# Reading a nanobody interface, swap by swap

The surface covered by this nanobody was a helical patch on a nucleotidyltransferase domain-containing protein from Thermodesulfobacteriota, where hydrophobic and charged side chains lay close together. Every structure and binding effect described here came from computation, and none was measured.

Target sequence: MVSFEEVRRRLSPVWEAFPEVKFAYLFGSQASGQAGPLSDIDLAVYLEPYSHRRFLELYAACLRALKRDKMDLVVLNRAENLILLENIIREGKLLLERDRGARFEFEVETLHLALDFREMRRRILGR

Starting nanobody: QVQLVESGGGLVQAGGSLRLSCAASGRTSSIYVNGWFRQAPGKEREIVGAIHSYLDREYYADSVRGRVTISRDYAQNTVYLQMNSLKPEDTAVYYCAARDRGRYSGGPSVDKADYWGQGTQVTVSS

Folding the sequences together gives this model.
Amino acid sequence: MVSFEEVRRRLSPVWEAFPEVKFAYLFGSQASGQAGPLSDIDLAVYLEPYSHRRFLELYAACLRALKRDKMDLVVLNRAENLILLENIIREGKLLLERDRGARFEFEVETLHLALDFREMRRRILGR
Amino acid sequence: QVQLVESGGGLVQAGGSLRLSCAASGRTSSIYVNGWFRQAPGKEREIVGAIHSYLDREYYADSVRGRVTISRDYAQNTVYLQMNSLKPEDTAVYYCAARDRGRYSGGPSVDKADYWGQGTQVTVSS
Repeated sequence: MVSFEEVRRRLSPVWEAFPEVKFAYLFGSQASGQAGPLSDIDLAVYLEPYSHRRFLELYAACLRALKRDKMDLVVLNRAENLILLENIIREGKLLLERDRGARFEFEVETLHLALDFREMRRRILGR
Repeated sequence: QVQLVESGGGLVQAGGSLRLSCAASGRTSSIYVNGWFRQAPGKEREIVGAIHSYLDREYYADSVRGRVTISRDYAQNTVYLQMNSLKPEDTAVYYCAARDRGRYSGGPSVDKADYWGQGTQVTVSS
């Protein structure tokens, strides 16, 4: 098991090499403290600008720093799953924040859309 | 609709503190962001800070960060702006603002608030 502080420590050099990461979260079972030895690491990053090549380089750099052969890496500003994004915002732990305005804007926009989605779903499905 | 009324403005010496209030009335249950903005003479209106209704998240502009705090009293539908270590550059008309659920959300932008108060003057003397 890898603690949040250890994840943060290991990823610090990665952030220095990737200035386009404006903020990042640890989420999933590692963030909740329910991770076992076989649990995956779940990272979410806001990339501005986005480049597919740089995303792949970032993924590889994170794997090396975390000493893992796979993980989940969500790009916050390209993901479309509102429920996932809301969970990351509410339950995730902040690993990096270079742009406080961008993070606030992302959270406001995401929560706004998630609330509208849940209200529409409630009206249609009765839940 | 929602009405916002600021109060607590006035004259204060540099280094001093002031607390502004923003009382909200009307259909306030759909408000999800509360913000404070200011406009100095001859300048454009700028954000001072904002708070989010559903997350424990706050934003403050760099010019005031560390010197201001926004808080909310849900029972009285009132939002506060506590300002400390005031400088002459903080002299401005201060406006509270609110964003309603369902409006376009481009982030903490002056142009995107749905409701605005009429403003309260804060003057910081040297």

Residues were numbered sequentially along each chain, without an antibody numbering scheme. Initially, the binder's Y32, A50, H52 and Y59 covered target F104, V108 and H112, while its R57 and D62 formed salt bridges with target E107 and R100. All swaps were in the binder. Each variant was compared with the template, the best design so far, and its swaps were kept only if it became the new template.

## L55->V and R99->Y

Swapping L55->V and R99->Y was predicted to impair binding. In CDR2, L55 had grazed target R90 and E107, while R99 in CDR3 had no steady partner. The variant could not be placed confidently, and those sparse contacts did not explain why.

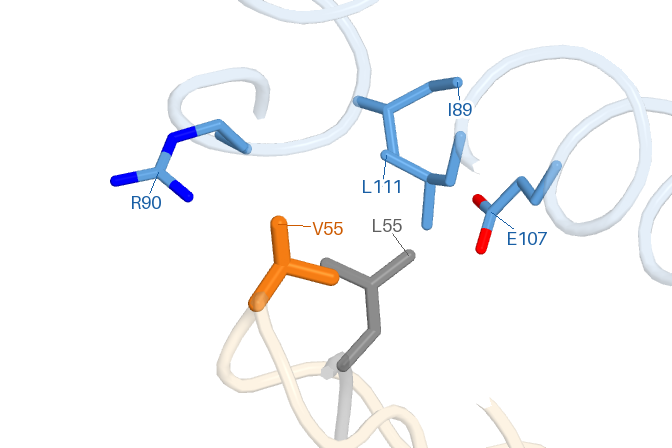
L55->V near target I89, R90, E107 and L111, with the old side chain gray, the new one orange and target residues blue. Only one of the repeated predictions is pictured each time, with dashes for its possible hydrogen bonds; only those that persist from model to model count as bonds in the text.

## Y59->S and S105->D

The pair Y59->S and S105->D was also predicted to impair binding, and gave no reliable pose. Serine removed the CDR2 ring that had covered target R100, G101 and F104. In CDR3, aspartate put a negative charge where S105 had brushed target E109. Either lost packing or repulsion could have contributed.

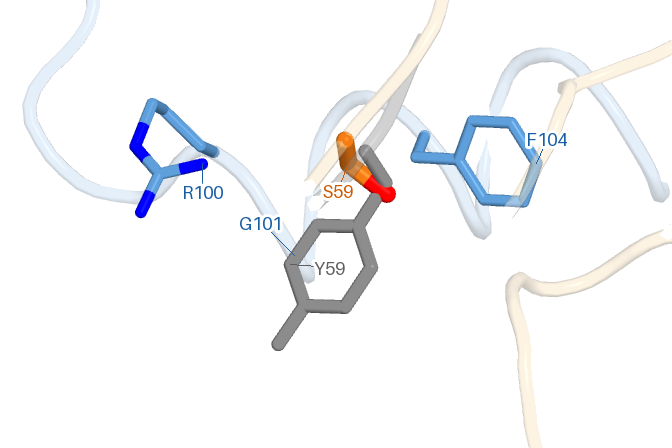
Y59->S, overlaid on the template's pose, with target R100, G101 and F104.

## V33->I, R101->Y and P108->G

Together, V33->I, R101->Y and P108->G were predicted to impair binding, leaving the pose uncertain. The binder's V33 and R101 had only skimmed the target, but its P108 had rested against target E105. Glycine may have sacrificed that packing and loosened CDR3.

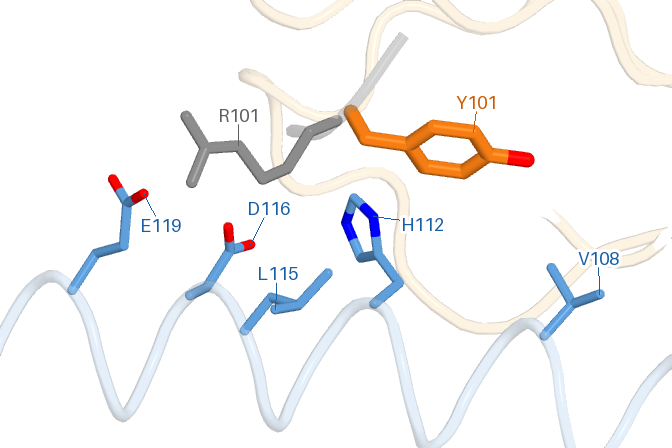
R101->Y, overlaid on the template's pose, with target V108, H112, L115, D116 and E119.

## G107->F and P108->L

The CDR3 swaps G107->F and P108->L were predicted to improve binding. Leucine extended proline's contact with target E105 to G101 and F104, and both new residues made backbone hydrogen bonds to E105. The binder's Y104 also gained packing against target H112 and L113 and a hydrogen bond to D116. The loop seemed better seated as a whole, and this variant became the template.

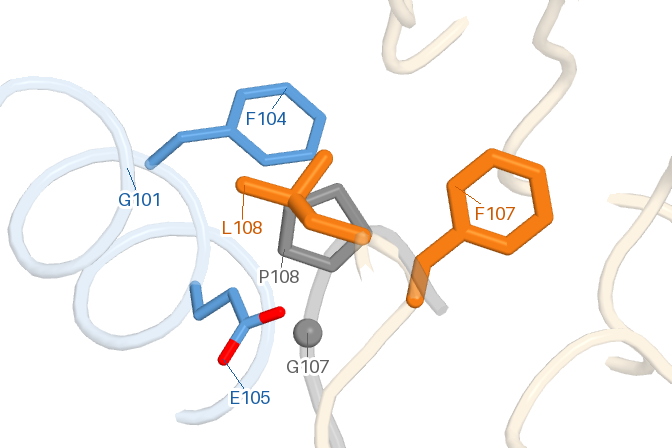
P108->L and G107->F with target G101, F104 and E105.

## Y59->F and R103->N

With Y59->F and R103->N, predicted binding was essentially unchanged. Phenylalanine covered target R100, G101 and F104 as tyrosine had, suggesting that the hydroxyl was dispensable. Binder position 103 had no steady partner either way, and a salt bridge from binder R101 to target E119 disappeared.

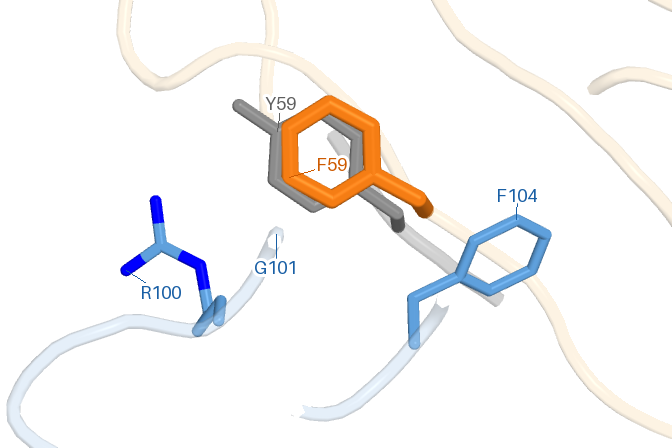
Y59->F with target R100, G101 and F104.

## H52->Y and S105->G

Combining H52->Y and S105->G was predicted to improve binding greatly. In CDR2, histidine had packed against target V108, whereas the larger tyrosine also reached F104. The binder's R57 gained target L111, although its F107 and L108 lost their backbone hydrogen bonds to target E105.

Fuller coverage of the hydrophobic patch was a plausible cause. Glycine, like serine, merely brushed target E109, but might have helped CDR3 bend. Both swaps entered the template.

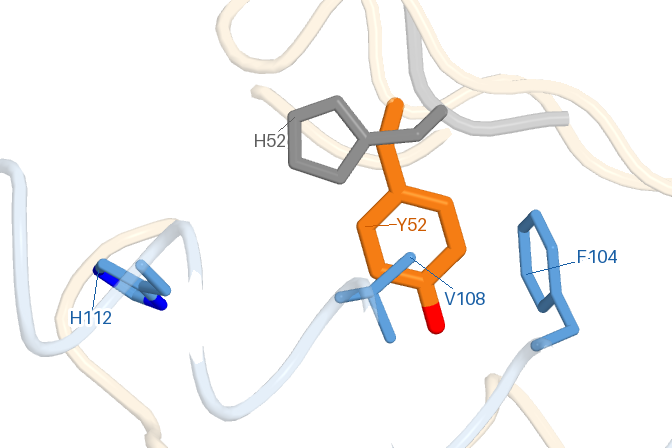
H52->Y with target F104, V108 and H112.

## R57->K and G106->E

R57->K with G106->E was predicted to impair binding. In CDR2, lysine kept the salt bridge to target E107 and the contact with L111, but lost arginine's packing on F104 and V108. The binder's Y52 also lost target F104. Glutamate introduced a negative charge where CDR3 had skimmed the acidic target E105 and E109. These changes apparently outweighed new hydrogen bonds from binder L55 and Y59.

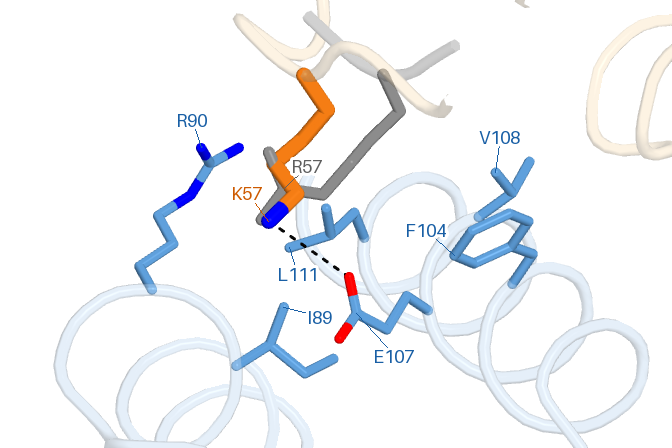
R57->K with target I89, R90, F104, E107, V108 and L111.

## E58->L and Y59->L

Placing leucines in CDR2 through E58->L and Y59->L was predicted to impair binding severely, and no dependable pose emerged. The binder's E58 had scarcely met target F104, while Y59 had lain against R100 and F104. Branched leucine may have been a poor substitute for a flat ring.

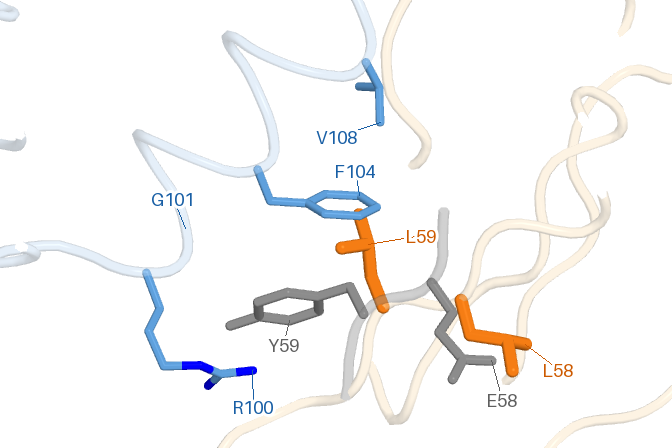
Y59->L and E58->L, overlaid on the template's pose, with target R100, G101, F104 and V108.

## Y52->R and L55->I

Y52->R and L55->I were predicted to impair binding sharply, again without a trustworthy pose. Arginine brought charge to a position that had covered target F104 and V108. Isoleucine reshaped a side chain that by then nestled against target V108, L111, H112 and L115. Either could have disturbed CDR2's hydrophobic fit.

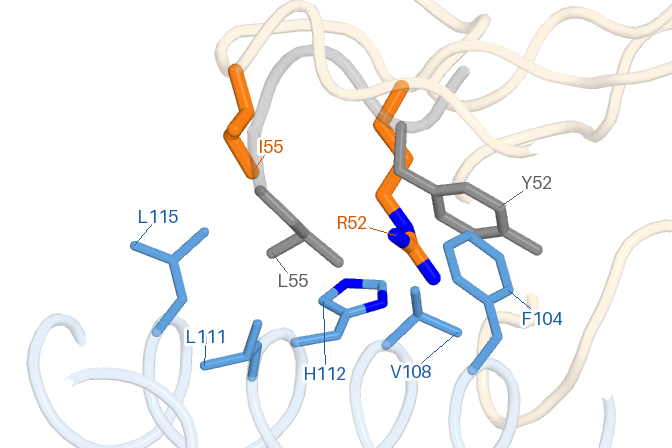
L55->I and Y52->R, overlaid on the template's pose, with target F104, V108, L111, H112 and L115.

## L55->Y, R101->P and A113->Q

The combination of L55->Y, R101->P and A113->Q was predicted to improve binding. Tyrosine retained target L111 and L115, exchanged V108 and H112 for R90, and hydrogen-bonded to R118. Proline gave up a salt bridge to target D116, and binder position 113 stayed without a steady partner.

The binder's Y32, V33 and Y52 gained packing on target V108, F104 and L111, respectively, suggesting a closer overall fit. All three swaps joined the template, their individual contributions unresolved.

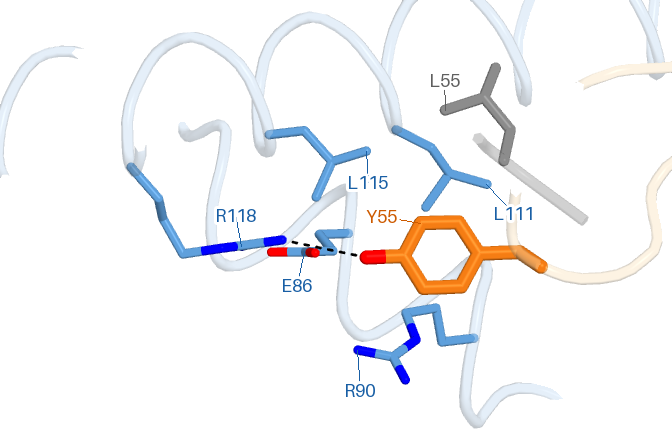
L55->Y, with the old binder overlaid on the new pose, near target E86, R90, L111, L115 and R118.

## Y32->A and Y54->Q

Replacing two rings through Y32->A and Y54->Q was predicted to impair binding. In CDR1, alanine lost target V108 and only grazed H112. In CDR2, glutamine kept target L115 but lost H112. The binder's P101 picked up target H112, apparently too little to replace the tyrosines.

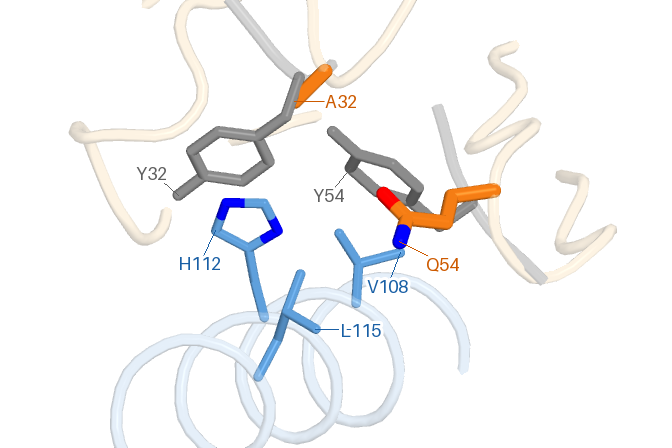
Y54->Q and Y32->A with target V108, H112 and L115.

## Y55->M and G106->P

Y55->M and G106->P made little difference to predicted binding. Methionine still reached target R90 and L111, but lost L115 and the hydrogen bond to R118. Proline lost glycine's backbone hydrogen bond to target E105. Neither bond therefore seemed essential, although new packing of binder Y104 against target D116 may have compensated.

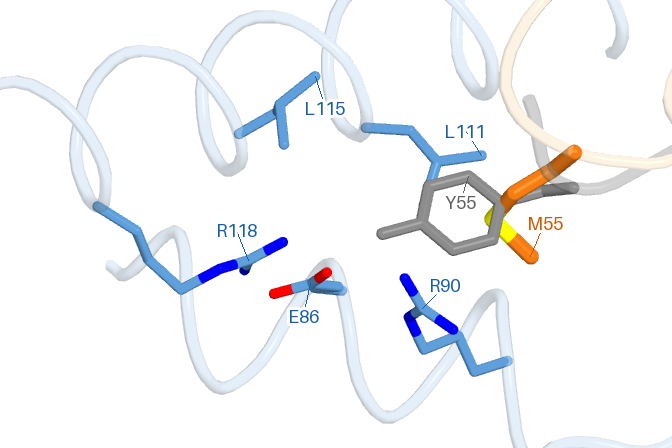
Y55->M with target E86, R90, L111, L115 and R118.

## V33->I and F107->W

Predicted binding stayed about level with V33->I and F107->W. Tryptophan preserved phenylalanine's contacts with target E105, V108 and E109, adding a hydrogen bond to E109. Isoleucine shifted from target F104 to V108 and H112, which binder Y32 gave up for L115. The packing seemed mostly to have been redistributed.

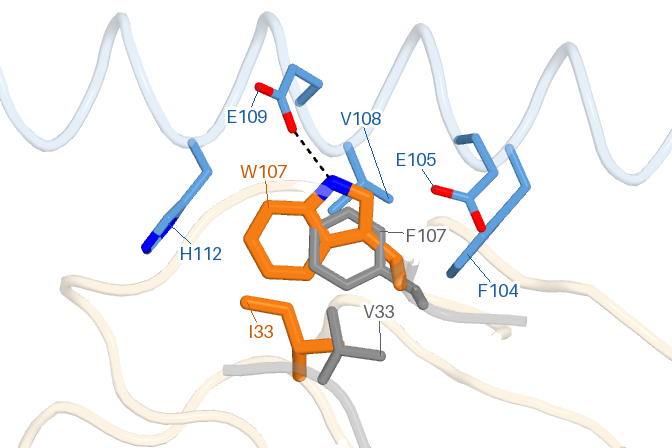
F107->W and V33->I with target F104, E105, V108, E109 and H112.

## Y52->F, Y55->H and L108->S

Y52->F, Y55->H and L108->S together were predicted to impair binding heavily, and the pose became unreliable. Phenylalanine lacked the hydroxyl of Y52, which in this template hydrogen-bonded to target H112. Histidine shortened the reach toward target R118, and serine removed the leucine lying on target G101, F104 and E105. No single loss could be blamed.

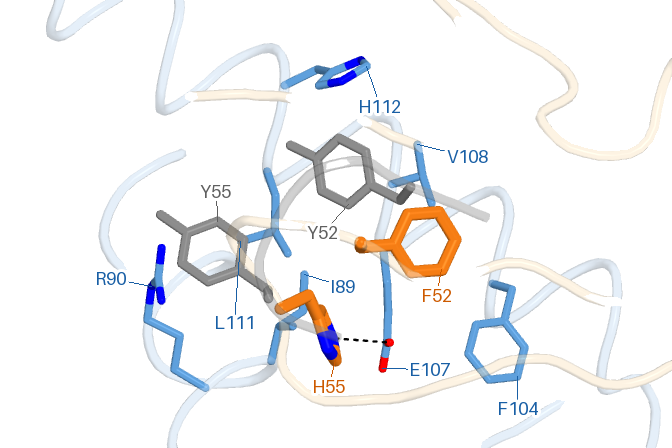
Y52->F and Y55->H with target I89, R90, F104, E107, V108, L111 and H112.

## Y55->K, Y59->A and Y104->M

A large impairment of binding was predicted for Y55->K, Y59->A and Y104->M. Lysine found no steady contact, perhaps repelled by target R90 and R118. Alanine kept only target F104, and methionine held target E109 and L113 but lost H112 and the hydrogen bond to D116. The pose shifted, and binder Y60 lost its backbone hydrogen bond to target R100.

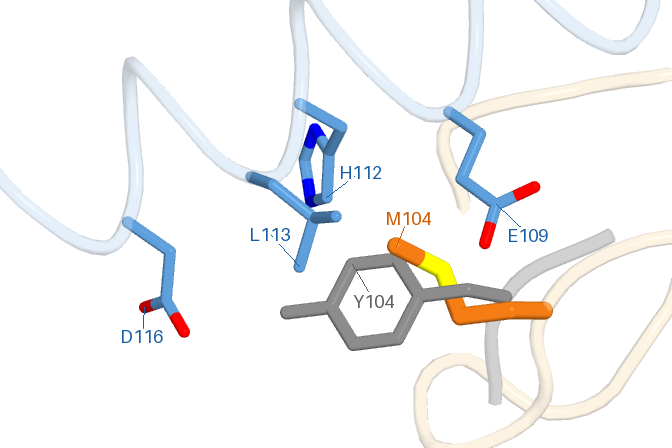
Y104->M with target E109, H112, L113 and D116.

## V33->L and Y55->L

V33->L with Y55->L was predicted to impair binding markedly. Binder position 33 still met target F104, while position 55 kept R90 and L111 but lost L115 and R118. The binder's Y32 lost target V108, and its Y52 lost F104. The methionine variant had tolerated these same losses, so contacts alone did not explain the drop.

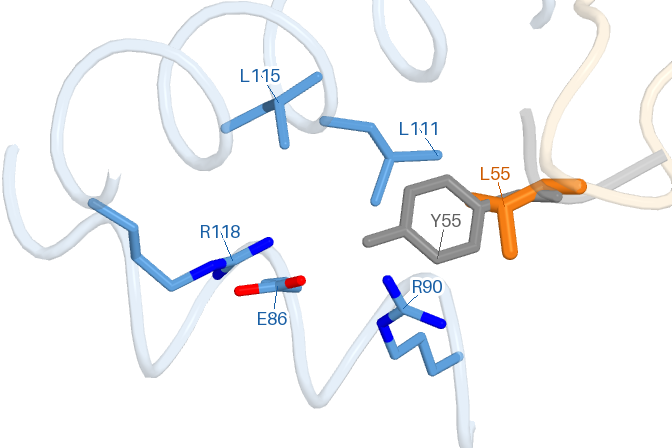
Y55->L with target E86, R90, L111, L115 and R118.

## Y52->K and R57->K

Introducing Y52->K and R57->K was predicted to impair binding severely, with no credible pose. One lysine replaced the ring spanning target F104, V108, L111 and H112, probably a poor setting for a charge. The other replaced an arginine that both paired with target E107 and hydrogen-bonded to the backbone of I89, a double role suited to its forked tip.

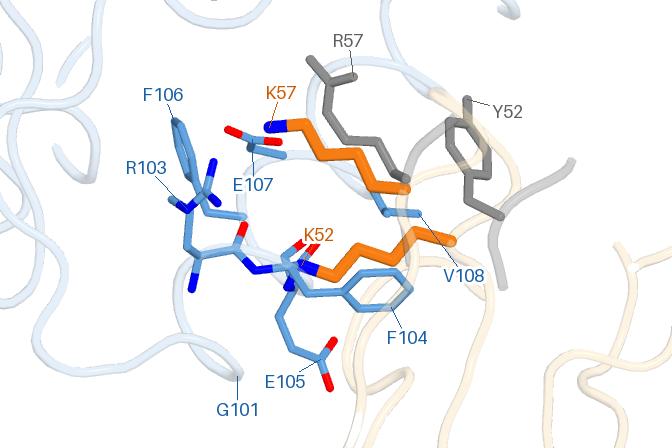
Y52->K and R57->K, overlaid on the template's pose, with target G101 and residues R103 through V108.

## Y32->V and G106->R

The swaps Y32->V and G106->R were predicted to impair binding. Valine kept target H112 but lost V108, while arginine preserved the backbone hydrogen bond to target E105 without adding a salt bridge. The binder's Y52 lost target F104 and its Y60 lost the bond to R100, suggesting a wider loosening.

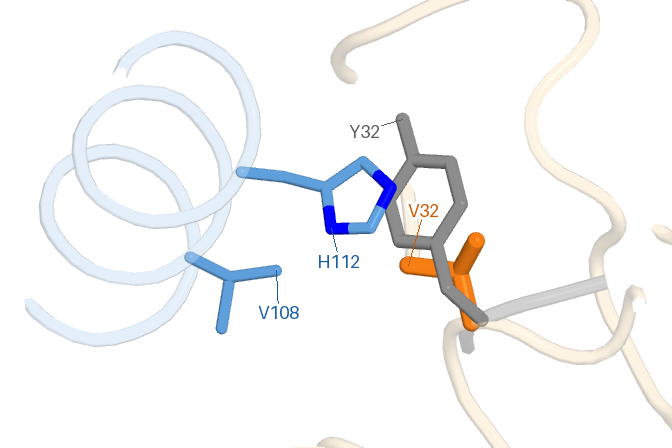
Y32->V with target V108 and H112.

## What the predictions favored on this target

The best design carried H52->Y, L55->Y, R101->P, S105->G, G107->F, P108->L and A113->Q. It had a confidently modelled interface and was predicted to bind far better than the starting nanobody.

Final nanobody: QVQLVESGGGLVQAGGSLRLSCAASGRTSSIYVNGWFRQAPGKEREIVGAIYSYYDREYYADSVRGRVTISRDYAQNTVYLQMNSLKPEDTAVYYCAARDPGRYGGFLSVDKQDYWGQGTQVTVSS

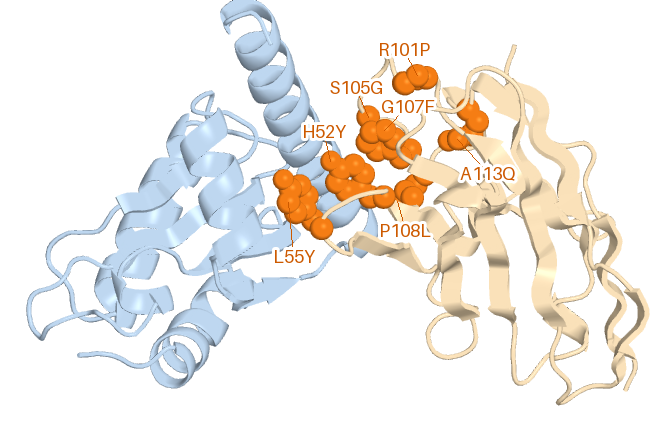
The whole final complex, with the target pale blue, the binder pale orange and side chains that differ from the start as orange spheres.

The predictions favored broad, largely aromatic coverage of target F104, V108, L111 and H112, centered on the binder's Y52 and flanked by its Y32 and Y54. Binder position 59 suited tyrosine or phenylalanine, and position 55 suited tyrosine or methionine reaching toward target R90. In CDR3, the favored arrangement had Y104 beside target H112 and D116, phenylalanine or tryptophan at 107, and leucine at 108 against target E105. The binder's R57 and D62 supplied salt bridges to target E107 and R100.

The changes to avoid were charges at binder positions 52, 55 and 106, lysine at 57, and non-aromatic replacements at 32 and 59. Because swaps always came in groups, these preferences remained inferences from recurring patterns.